The starting design is a 125-residue nanobody set against an HTH LytTR-type domain-containing protein from Paenibacillus.

Target: MALLSVTKDVGGKSGITNIEIGDILMLSYSKSIDRVLVHTAETIYYTIGTLTFWNEVLNNSGHNFSLVDRSNSLNLDKVVILDPTFKVAYFESNITPKSKRCIIAGYRFNEVKKSLNLINPGISIQEGY

Starting design: QVQLVESGGGSVQAGGSLRLSCAASGNTDGLAIMGWFRQGPGKEREGVASIFTDDGGAYYTDSVKGRFTISQDNAKNTIYLQMNSLKPEDTAMYFCAGKFSTSHRGYLGRGGLYWGRGTQVTVSS

Folding the sequences together gives this model.
């Protein structure tokens, strides 16, 4: 199992926390705090750098992340539902207002959908609304 | 069970402003995301702006960033679209849409998605 060293807080006051890369749902970038947010099902962790850098690192470590817009990198292996109307990826089948989600830029959506059909056959992709 | 009603459309000159409203009524429990879409003459319907109800996270298509602002009033189950610096290319029928939480059978088909009837925005040069 591959681990990633992150922090539980923006300032690093909690020290180093190791998480399993396979538990990462998505990365987002926050301009206001200048951090990459590492999203898991339980909580958000923090690291420094860029989405482009971490996307490259994680993909060269055997994972399938996609830069789906300027502020988000999506772990394609964790997507359960893809909403074609609002262009949103979800990581669970019973969507609620509090469900973790990842916005996909409109110009990237068809490419992301194609990639998901190839590498994650368990996702629900439904045309029709 | 859910009805979305848009209002606030009209005619303005280029550079003008309009504010659209979309009120959701009926069983609105579980409303997860709402947004504005538009369809101009001879064009396909496109997303304009969307807002997540839980945290108010807002997203915009590139052509309206800095000019349009989406907002919500959760107490009234209403979203708004403030449209400033309007251009003739913003002329379109504007539709409100909402996606509600559902126990789908693995698909995001028509379940949980509702559309309003639309409100016309016309921007003259």
């Amino acid at each position: 199992m591959a681990l990633l060293s992150v922090t539980k807080d923006v300032g690093g006051k909690s020290g180093i926390t190791n998480i399993e890369i396979g538990d990462i749902l998505m990365l987002s970038y926050s301009k206001s705090i200048d951090r990459v947010l590492v999203h898991t099902a339980e909580t958000i962790y923090y690291t420094i750098g860029t989405l482009t850098f971490w996307n490259e690192v994680l993909n060269n470590s055997g994972h399938n992340f996609s830069l789906v817009d300027r502020s988000n990198s999506l772990n394609l292996d964790k997507v359960v539902i893809l909403d074609p109307t609002f262009k949103v990826a979800y990581f669970e089948s019973n969507i609620t207002p509090k469900s973790k989600r990842c916005i996909i830029a409109g110009y990237r959506f068809n490419e992301v959908k194609k990639s998901l059909n190839l590498i994650n056959p368990g996702i629900s992709i439904q045309e029709g609304y | 069970q859910v009805q979305l009603v848009e209002s606030g459309g009209g005619s303005v000159q280029a550079g003008g402003s309009l504010r659209l409203s979309c009120a959701a009524s009926g069983n609105t429990d579980g409303l997860a995301i709402m947004g504005w879409f538009r369809q101009g003459p001879g064009k396909e319907r496109e997303g304009v702006a969307s807002i997540f109800t839980d945290d108010g996270g807002a997203y915009y298509t590139d052509s309206v960033k800095g000019r349009f602002t989406i907002s919500q009033d959760n107490a009234k189950n209403t979203i708004y679209l403030q449209m400033n610096s309007l251009k003739p290319e913003d002329t379109a029928m504007y539709f409100c849409a909402g996606k509600f939480s559902t126990s789908h059978r693995g698909y995001l088909g028509r379940g949980g998605l509702y559309w309003g009837r639309g409100t016309q925005v016309t921007v003259s040069s």

All structures and binding effects here are predicted by computation, and none is measured. Numbering runs sequentially along each chain, not by an antibody scheme.

The binder surrounds target Phe86 with Ile33, Phe37, Ser50 and Lys99, while Phe37, Leu113 and Trp115 rest on target Thr85. In CDR2, Phe52 and Tyr59 cover target Ile103, and Asp54 and Asp55 form salt bridges with target Arg101. In CDR3, Thr102 makes a backbone hydrogen bond with target Ile95. This design is the first baseline, the best so far, against which each variant is judged.

## Variant 1

The swaps are Gly35Val and Tyr59Gly. Gly35, in CDR1, grazes target Phe86, and Tyr59 lies against target Ile103. Introduce them and the prediction is a steep decline in binding, so the baseline stays. No reliable pose emerges. Valine may crowd Phe86, and glycine removes the ring covering Ile103.

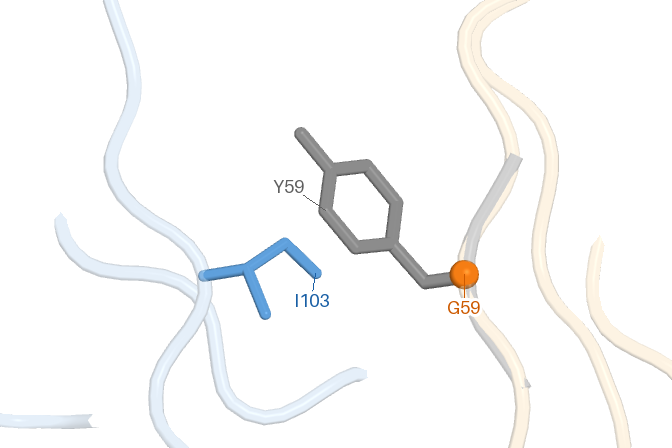
Tyr59Gly overlaid on the baseline pose near target Ile103, with the old side chain gray, the new one orange and target residues blue. Only one of the repeated predictions is pictured each time, with dashes for its possible hydrogen bonds; the text follows the consensus of the predictions, so the two can differ.

## Variant 2

Asp55Thr replaces a partner of target Arg101, and Tyr59Trp enlarges the ring on target Ile103. This binder should bind far less avidly than the baseline, and is dropped. The model cannot place it confidently. Threonine cannot form a salt bridge, and tryptophan may be too bulky.

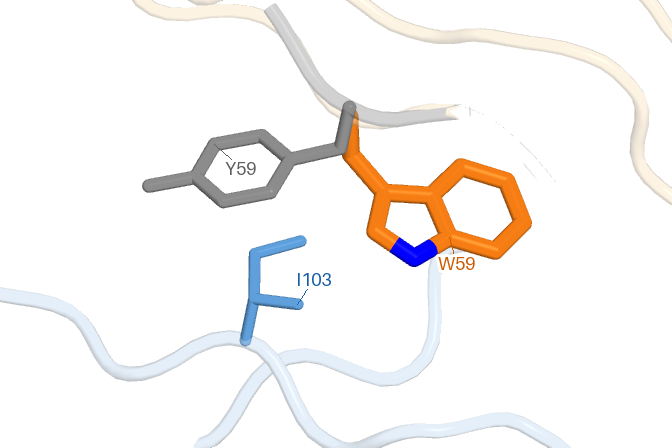
Tyr59Trp overlaid on the baseline pose near target Ile103.

## Variant 3

Tyr59Val, at target Ile103, comes with Ser101Asn, where CDR3 touches target Thr96. The pair makes for a much worse predicted binder and is set aside. Its position is unresolved, though valine's shorter reach is one possible cause.

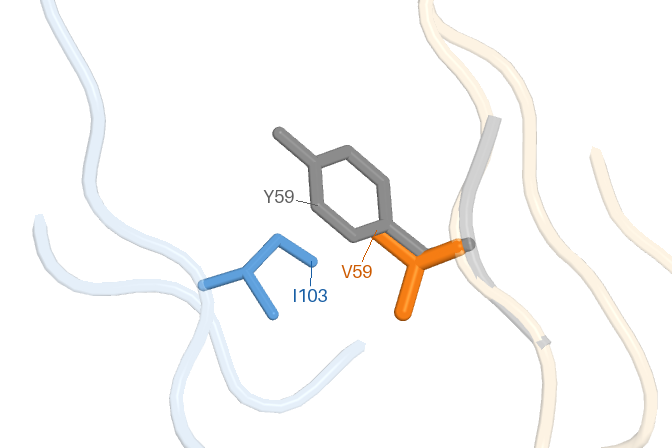
Tyr59Val overlaid on the baseline pose near target Ile103.

## Variant 4

Ala32Gly removes a methyl group beside target Pro97, and Tyr59Thr removes the ring on target Ile103. The model flags a possible large affinity loss, so neither is kept. No trustworthy complex forms, perhaps because both swaps give up nonpolar surface.

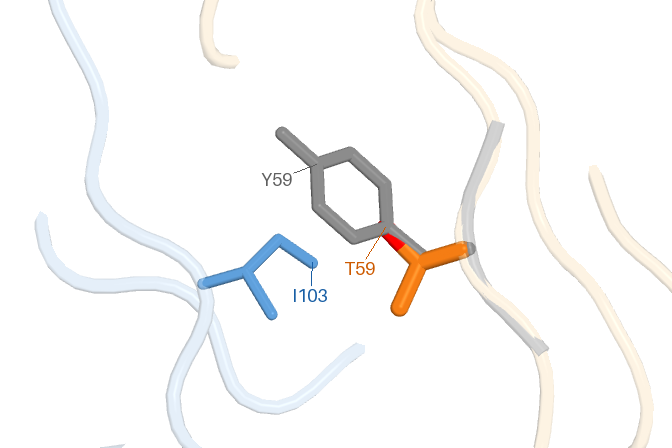
Tyr59Thr overlaid on the baseline pose near target Ile103.

## Variant 5

Met34Phe alters a CDR1 residue that brushes target Phe86, while Phe52Gln replaces the ring against target Val88, Arg101 and Ile103. Introduce both and predicted binding falls sharply, leaving the baseline in place. The pose is uncertain, but polar glutamine seems a poor substitute on this largely nonpolar patch.

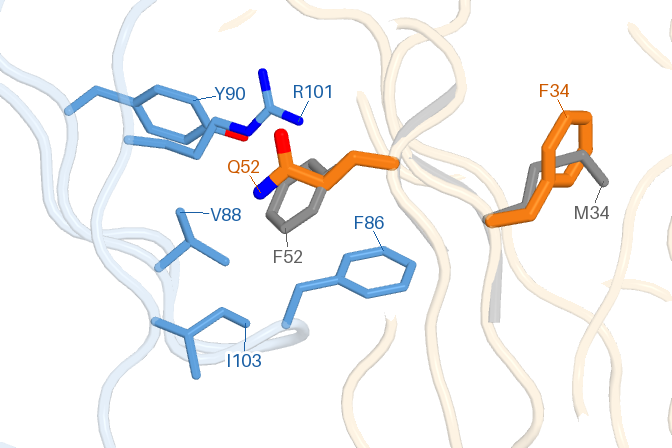
Phe52Gln and Met34Phe overlaid on the baseline pose, with target Phe86, Val88, Arg101 and Ile103.

## Variant 6

Gly106Arg and Leu108Gly change CDR3 residues with no consistent target contact. The resulting binder should bind much less avidly, and is discarded. It has no dependable pose, and the contacts do not explain why. Moving a glycine may reshape the loop.

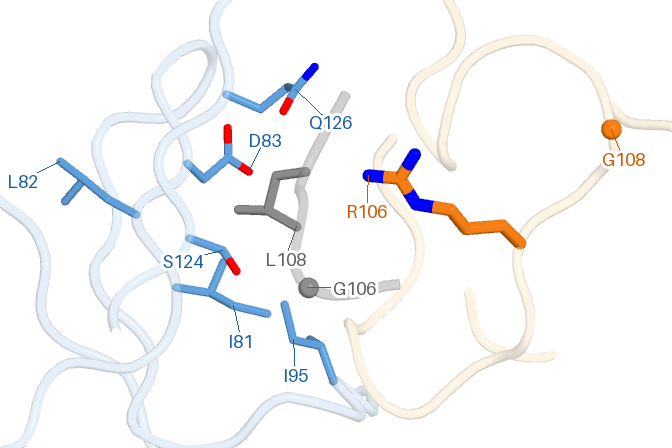
Leu108Gly and Gly106Arg overlaid on the baseline pose, with target Asp83, Ile95 and Gln126.

## Variant 7

Gly35Ile adds bulk at a glancing contact with target Phe86, and Asp55Asn neutralizes a partner of target Arg101. They make for a far worse binder in the prediction, so the baseline holds. With no clear pose, crowding and the missing charge both remain plausible causes.

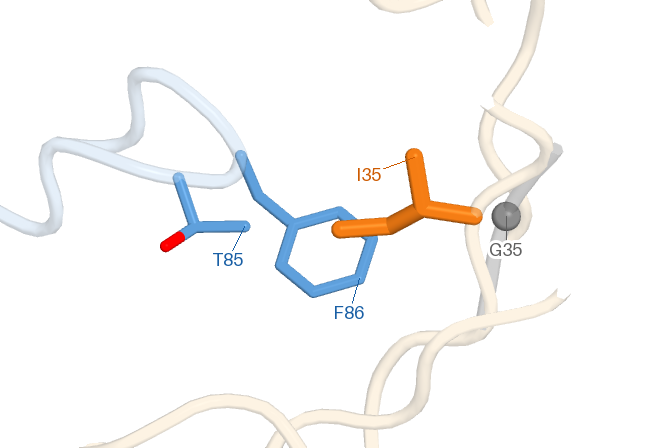
Gly35Ile overlaid on the baseline pose near target Thr85 and Phe86.

## Variant 8

Asp54Glu lengthens an acid touching target Pro97 and Arg101. Arg110Gly removes a CDR3 side chain skimming target Gly128 and Tyr129. The prediction flags a possible affinity loss, and both are dropped. Glu54 lies on target Pro97 and Lys98 without the Arg101 salt bridge, while Gly110 makes no lasting contact. The longer acid may position its charge poorly.

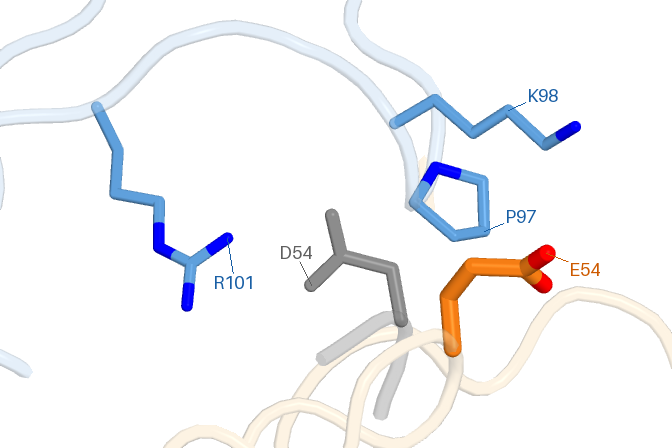
Asp54Glu with target Pro97, Lys98 and Arg101.

## Variant 9

Ser50Arg replaces a small residue against target Phe86, and Leu108Glu changes one with no regular target contact. Introduce these and what you get is a large predicted decline in binding, so neither stays. The binder finds no convincing placement. Arginine may be too large and charged for the space beside Phe86.

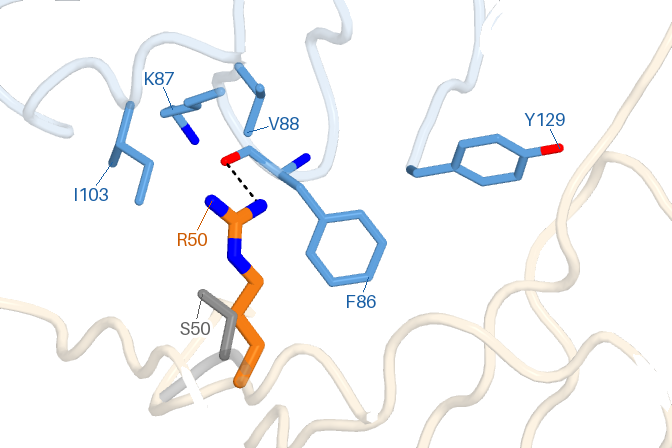
Ser50Arg with target Phe86, Val88 and Ile103.

## Variant 10

Lys99Arg changes a CDR3 residue resting on target Phe86, and Arg110Lys changes the one skimming target Gly128 and Tyr129. This binder should bind far more avidly, and it becomes the baseline.

Arg99 keeps Phe86 and adds three target contacts: a salt bridge with Asp83, packing on Gln126 and a hydrogen bond to the Glu127 backbone. Lys110 only brushes Glu127. Arginine's broad guanidinium group can serve several partners at once, which probably helps, although the swaps are not separated. The gain comes despite binder Lys65 nearing the like charge of target Arg70.

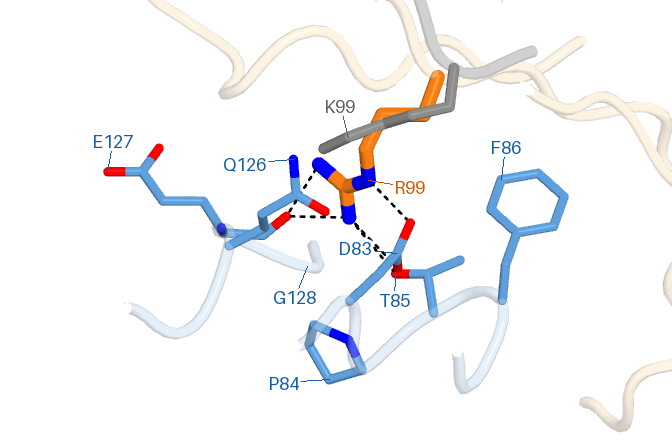
Lys99Arg with target Asp83, Phe86, Gln126 and Glu127.

## Variant 11

Ile33Pro acts at target Phe86, and Tyr59Val at target Ile103. Together they make for a worse predicted binder and are not kept. Both contacts survive, but the pose shifts, and hydrogen bonds disappear from Arg99 to target Glu127 and from Thr102 to target Ser93 and Ile95. Smaller side chains may seat the binder differently, pulling CDR3 out of alignment.

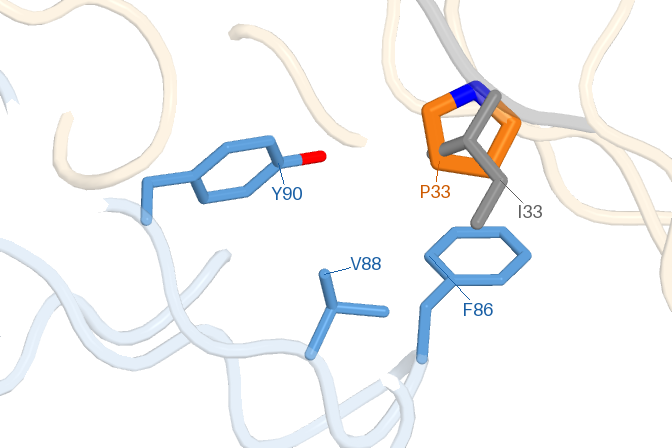
Ile33Pro with target Phe86, Val88 and Tyr90.

## Variant 12

The swaps are Asp54Gly and Leu113Phe. In this baseline Asp54 touches target Pro97 and Lys98, and Leu113 touches target Thr85 and Gly128. The model flags a possible drop in affinity, so the baseline stands.

Gly54 makes a backbone hydrogen bond with Pro97, and Phe113 additionally reaches target Phe86. Arg99 gains a hydrogen bond to target Gln126 but loses its packing there and its bond to Glu127. The larger ring may disturb this arginine.

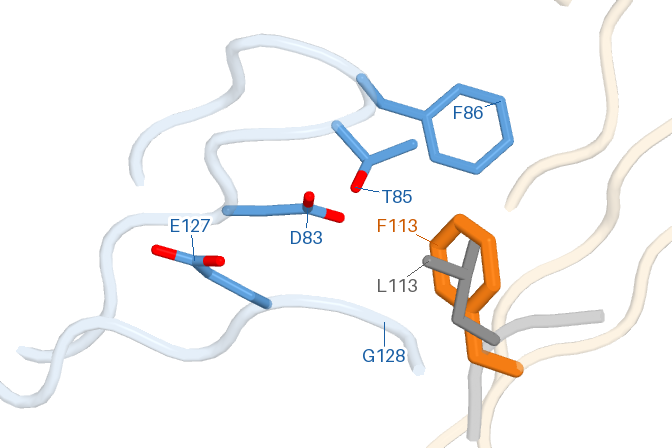
Leu113Phe with target Thr85, Phe86 and Gly128.

## Variant 13

Ala97Tyr enlarges a residue at the edge of target Phe86. Arg99His replaces the link to target Asp83, Phe86, Gln126 and Glu127. Introduce the two and computed binding declines greatly, so both are dropped. No firm pose results. Histidine is shorter and mostly neutral, hence probably a poor partner for Asp83, and tyrosine may not fit.

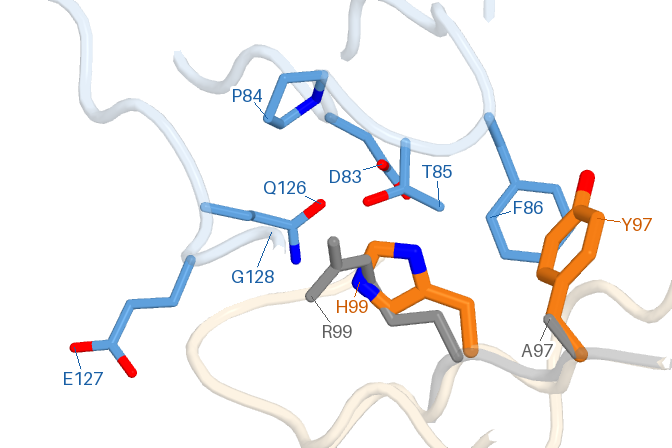
Arg99His and Ala97Tyr overlaid on the baseline pose, with target Asp83, Phe86, Gln126 and Glu127.

## Variant 14

Gly30Gln in CDR1 and Thr53Gly in CDR2 change residues that lightly touch target Pro97. This binder should bind less avidly than the baseline, which remains. Gln30 still grazes Pro97, while Gly53 loses touch. The pose moves, breaking backbone-directed hydrogen bonds from Arg99 to target Glu127 and from Thr102 to target Ser93 and Ile95. Altered loop flexibility may be responsible.

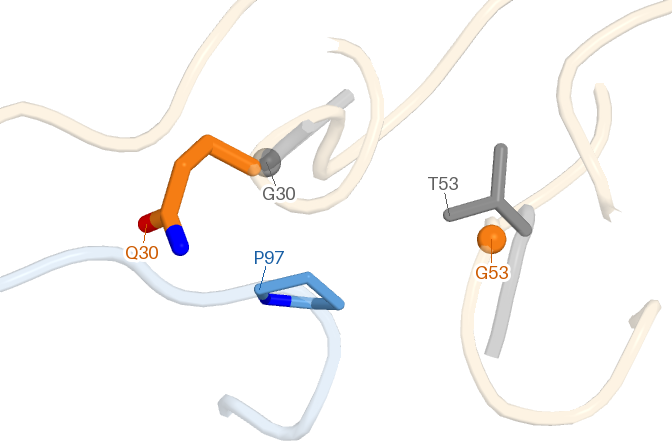
Gly30Gln and Thr53Gly near target Pro97.

## Variant 15

Arg99Lys restores lysine at the link to target Asp83, Phe86, Gln126 and Glu127, and Leu113Ile alters the contact with target Thr85 and Gly128. They make for a worse binder in the model and are set aside.

Lys99 holds Phe86, bridges to Asp83 and touches target Tyr90, but misses Gln126 and Glu127. Ile113 adds Phe86, while Asp54 loses target Lys98 and Thr102 stops packing on target Ile95. This suggests that arginine offers more than its charge, though isoleucine may share responsibility.

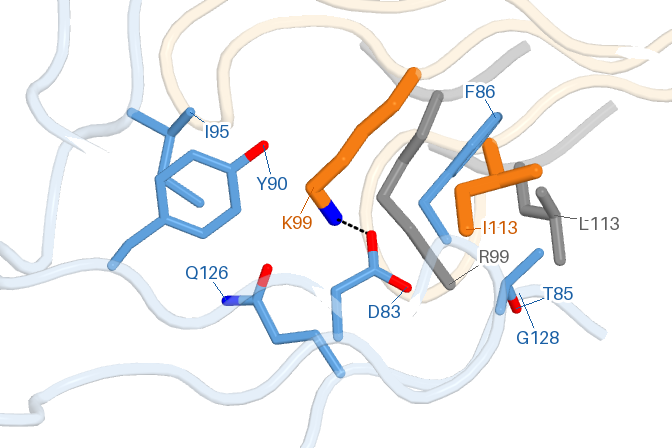
Arg99Lys and Leu113Ile with target Asp83, Thr85, Phe86 and Gln126.

## Variant 16

Ala32Val enlarges a residue now only brushing target Pro97, and Gly111Asn adds a side chain where CDR3 grazes target Gln126 and Glu127. The model flags a possible affinity gain, and this becomes the baseline.

Val32 packs on Pro97, and Asn111 lies against Glu127 and hydrogen-bonds to its backbone. Arg99 now bonds to the Gln126 backbone and keeps its Asp83 salt bridge, though it packs less there, and Trp115 leaves target Tyr129. Both swaps seem to fill a gap with suitable chemistry, so either could drive the gain.

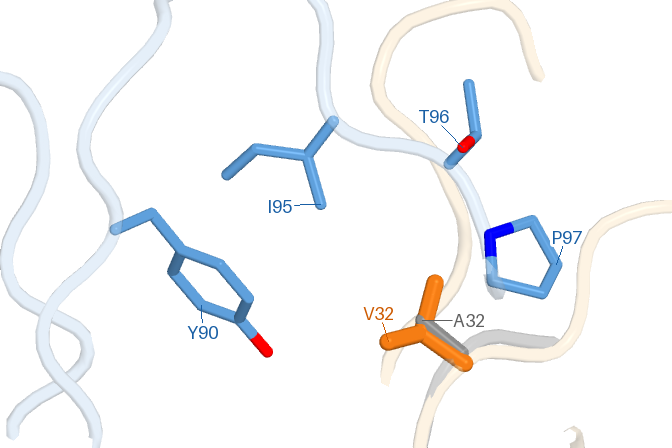
Ala32Val with target Ile95, Thr96 and Pro97.

## Variant 17

Asp54Gln changes the residue on target Pro97, here paired with target Arg101. Arg99Tyr replaces the link to target Asp83, Phe86 and Gln126. Introduce them and the expected result is a large decline in binding, so the baseline stays.

Gln54 touches Pro97 and target Lys98, and Tyr99 keeps Phe86 and hydrogen-bonds to Gln126. Ala97 gains packing on Phe86, and Asn111 shifts its packing from target Glu127 to Tyr129. Both salt bridges vanish, which likely outweighs these contacts.

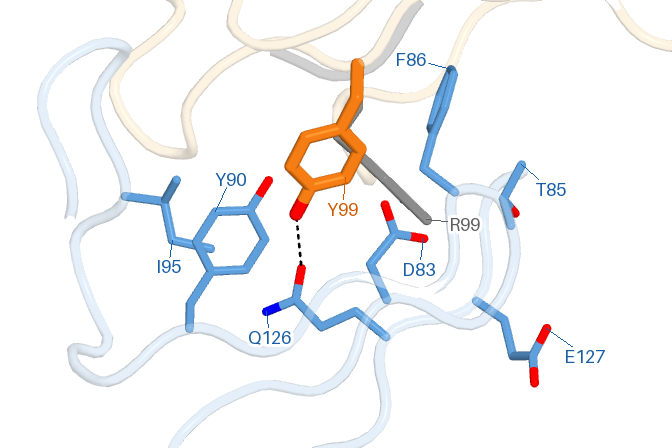
Arg99Tyr with target Asp83, Phe86 and Gln126.

## What the target asks of a binder

The best design is variant 16, carrying Ala32Val, Lys99Arg, Arg110Lys and Gly111Asn. Its modelled interface is confident, and its predicted binding is far better than the start's.

Final design: QVQLVESGGGSVQAGGSLRLSCAASGNTDGLVIMGWFRQGPGKEREGVASIFTDDGGAYYTDSVKGRFTISQDNAKNTIYLQMNSLKPEDTAMYFCAGRFSTSHRGYLGKNGLYWGRGTQVTVSS

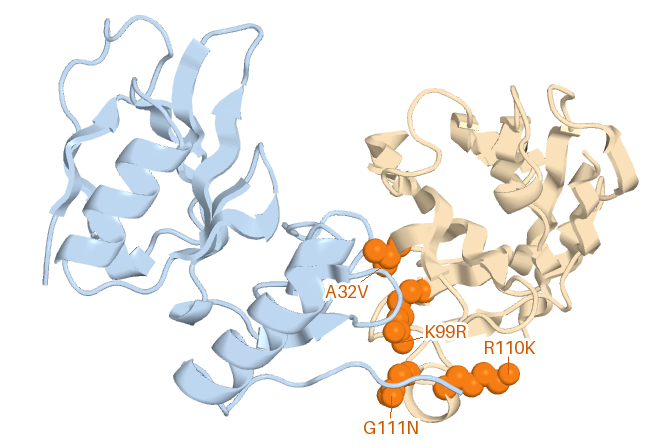
The final complex, with the target pale blue, the binder pale orange and side chains that differ from the start as orange spheres.

Because swaps come in pairs, preferences at single positions are inferences. The predictions favor close packing around target Thr85 and Phe86 by binder Ile33, Phe37, Leu113 and Trp115, with small residues at 35, 50 and 97. They favor aromatic Phe52 and Tyr59 over target Ile103, and a compact nonpolar Val32 on target Pro97.

Around this core, they favor short acids at binder positions 54 and 55 for target Arg101, and arginine at 99 to join target Asp83, Phe86 and Gln126. Polar Thr102 and Asn111 suit the target backbone at Ile95 and Glu127. The predictions argue against crowding Phe86, removing these charges or rings, and casually moving loop glycines, even where they scarcely meet the target.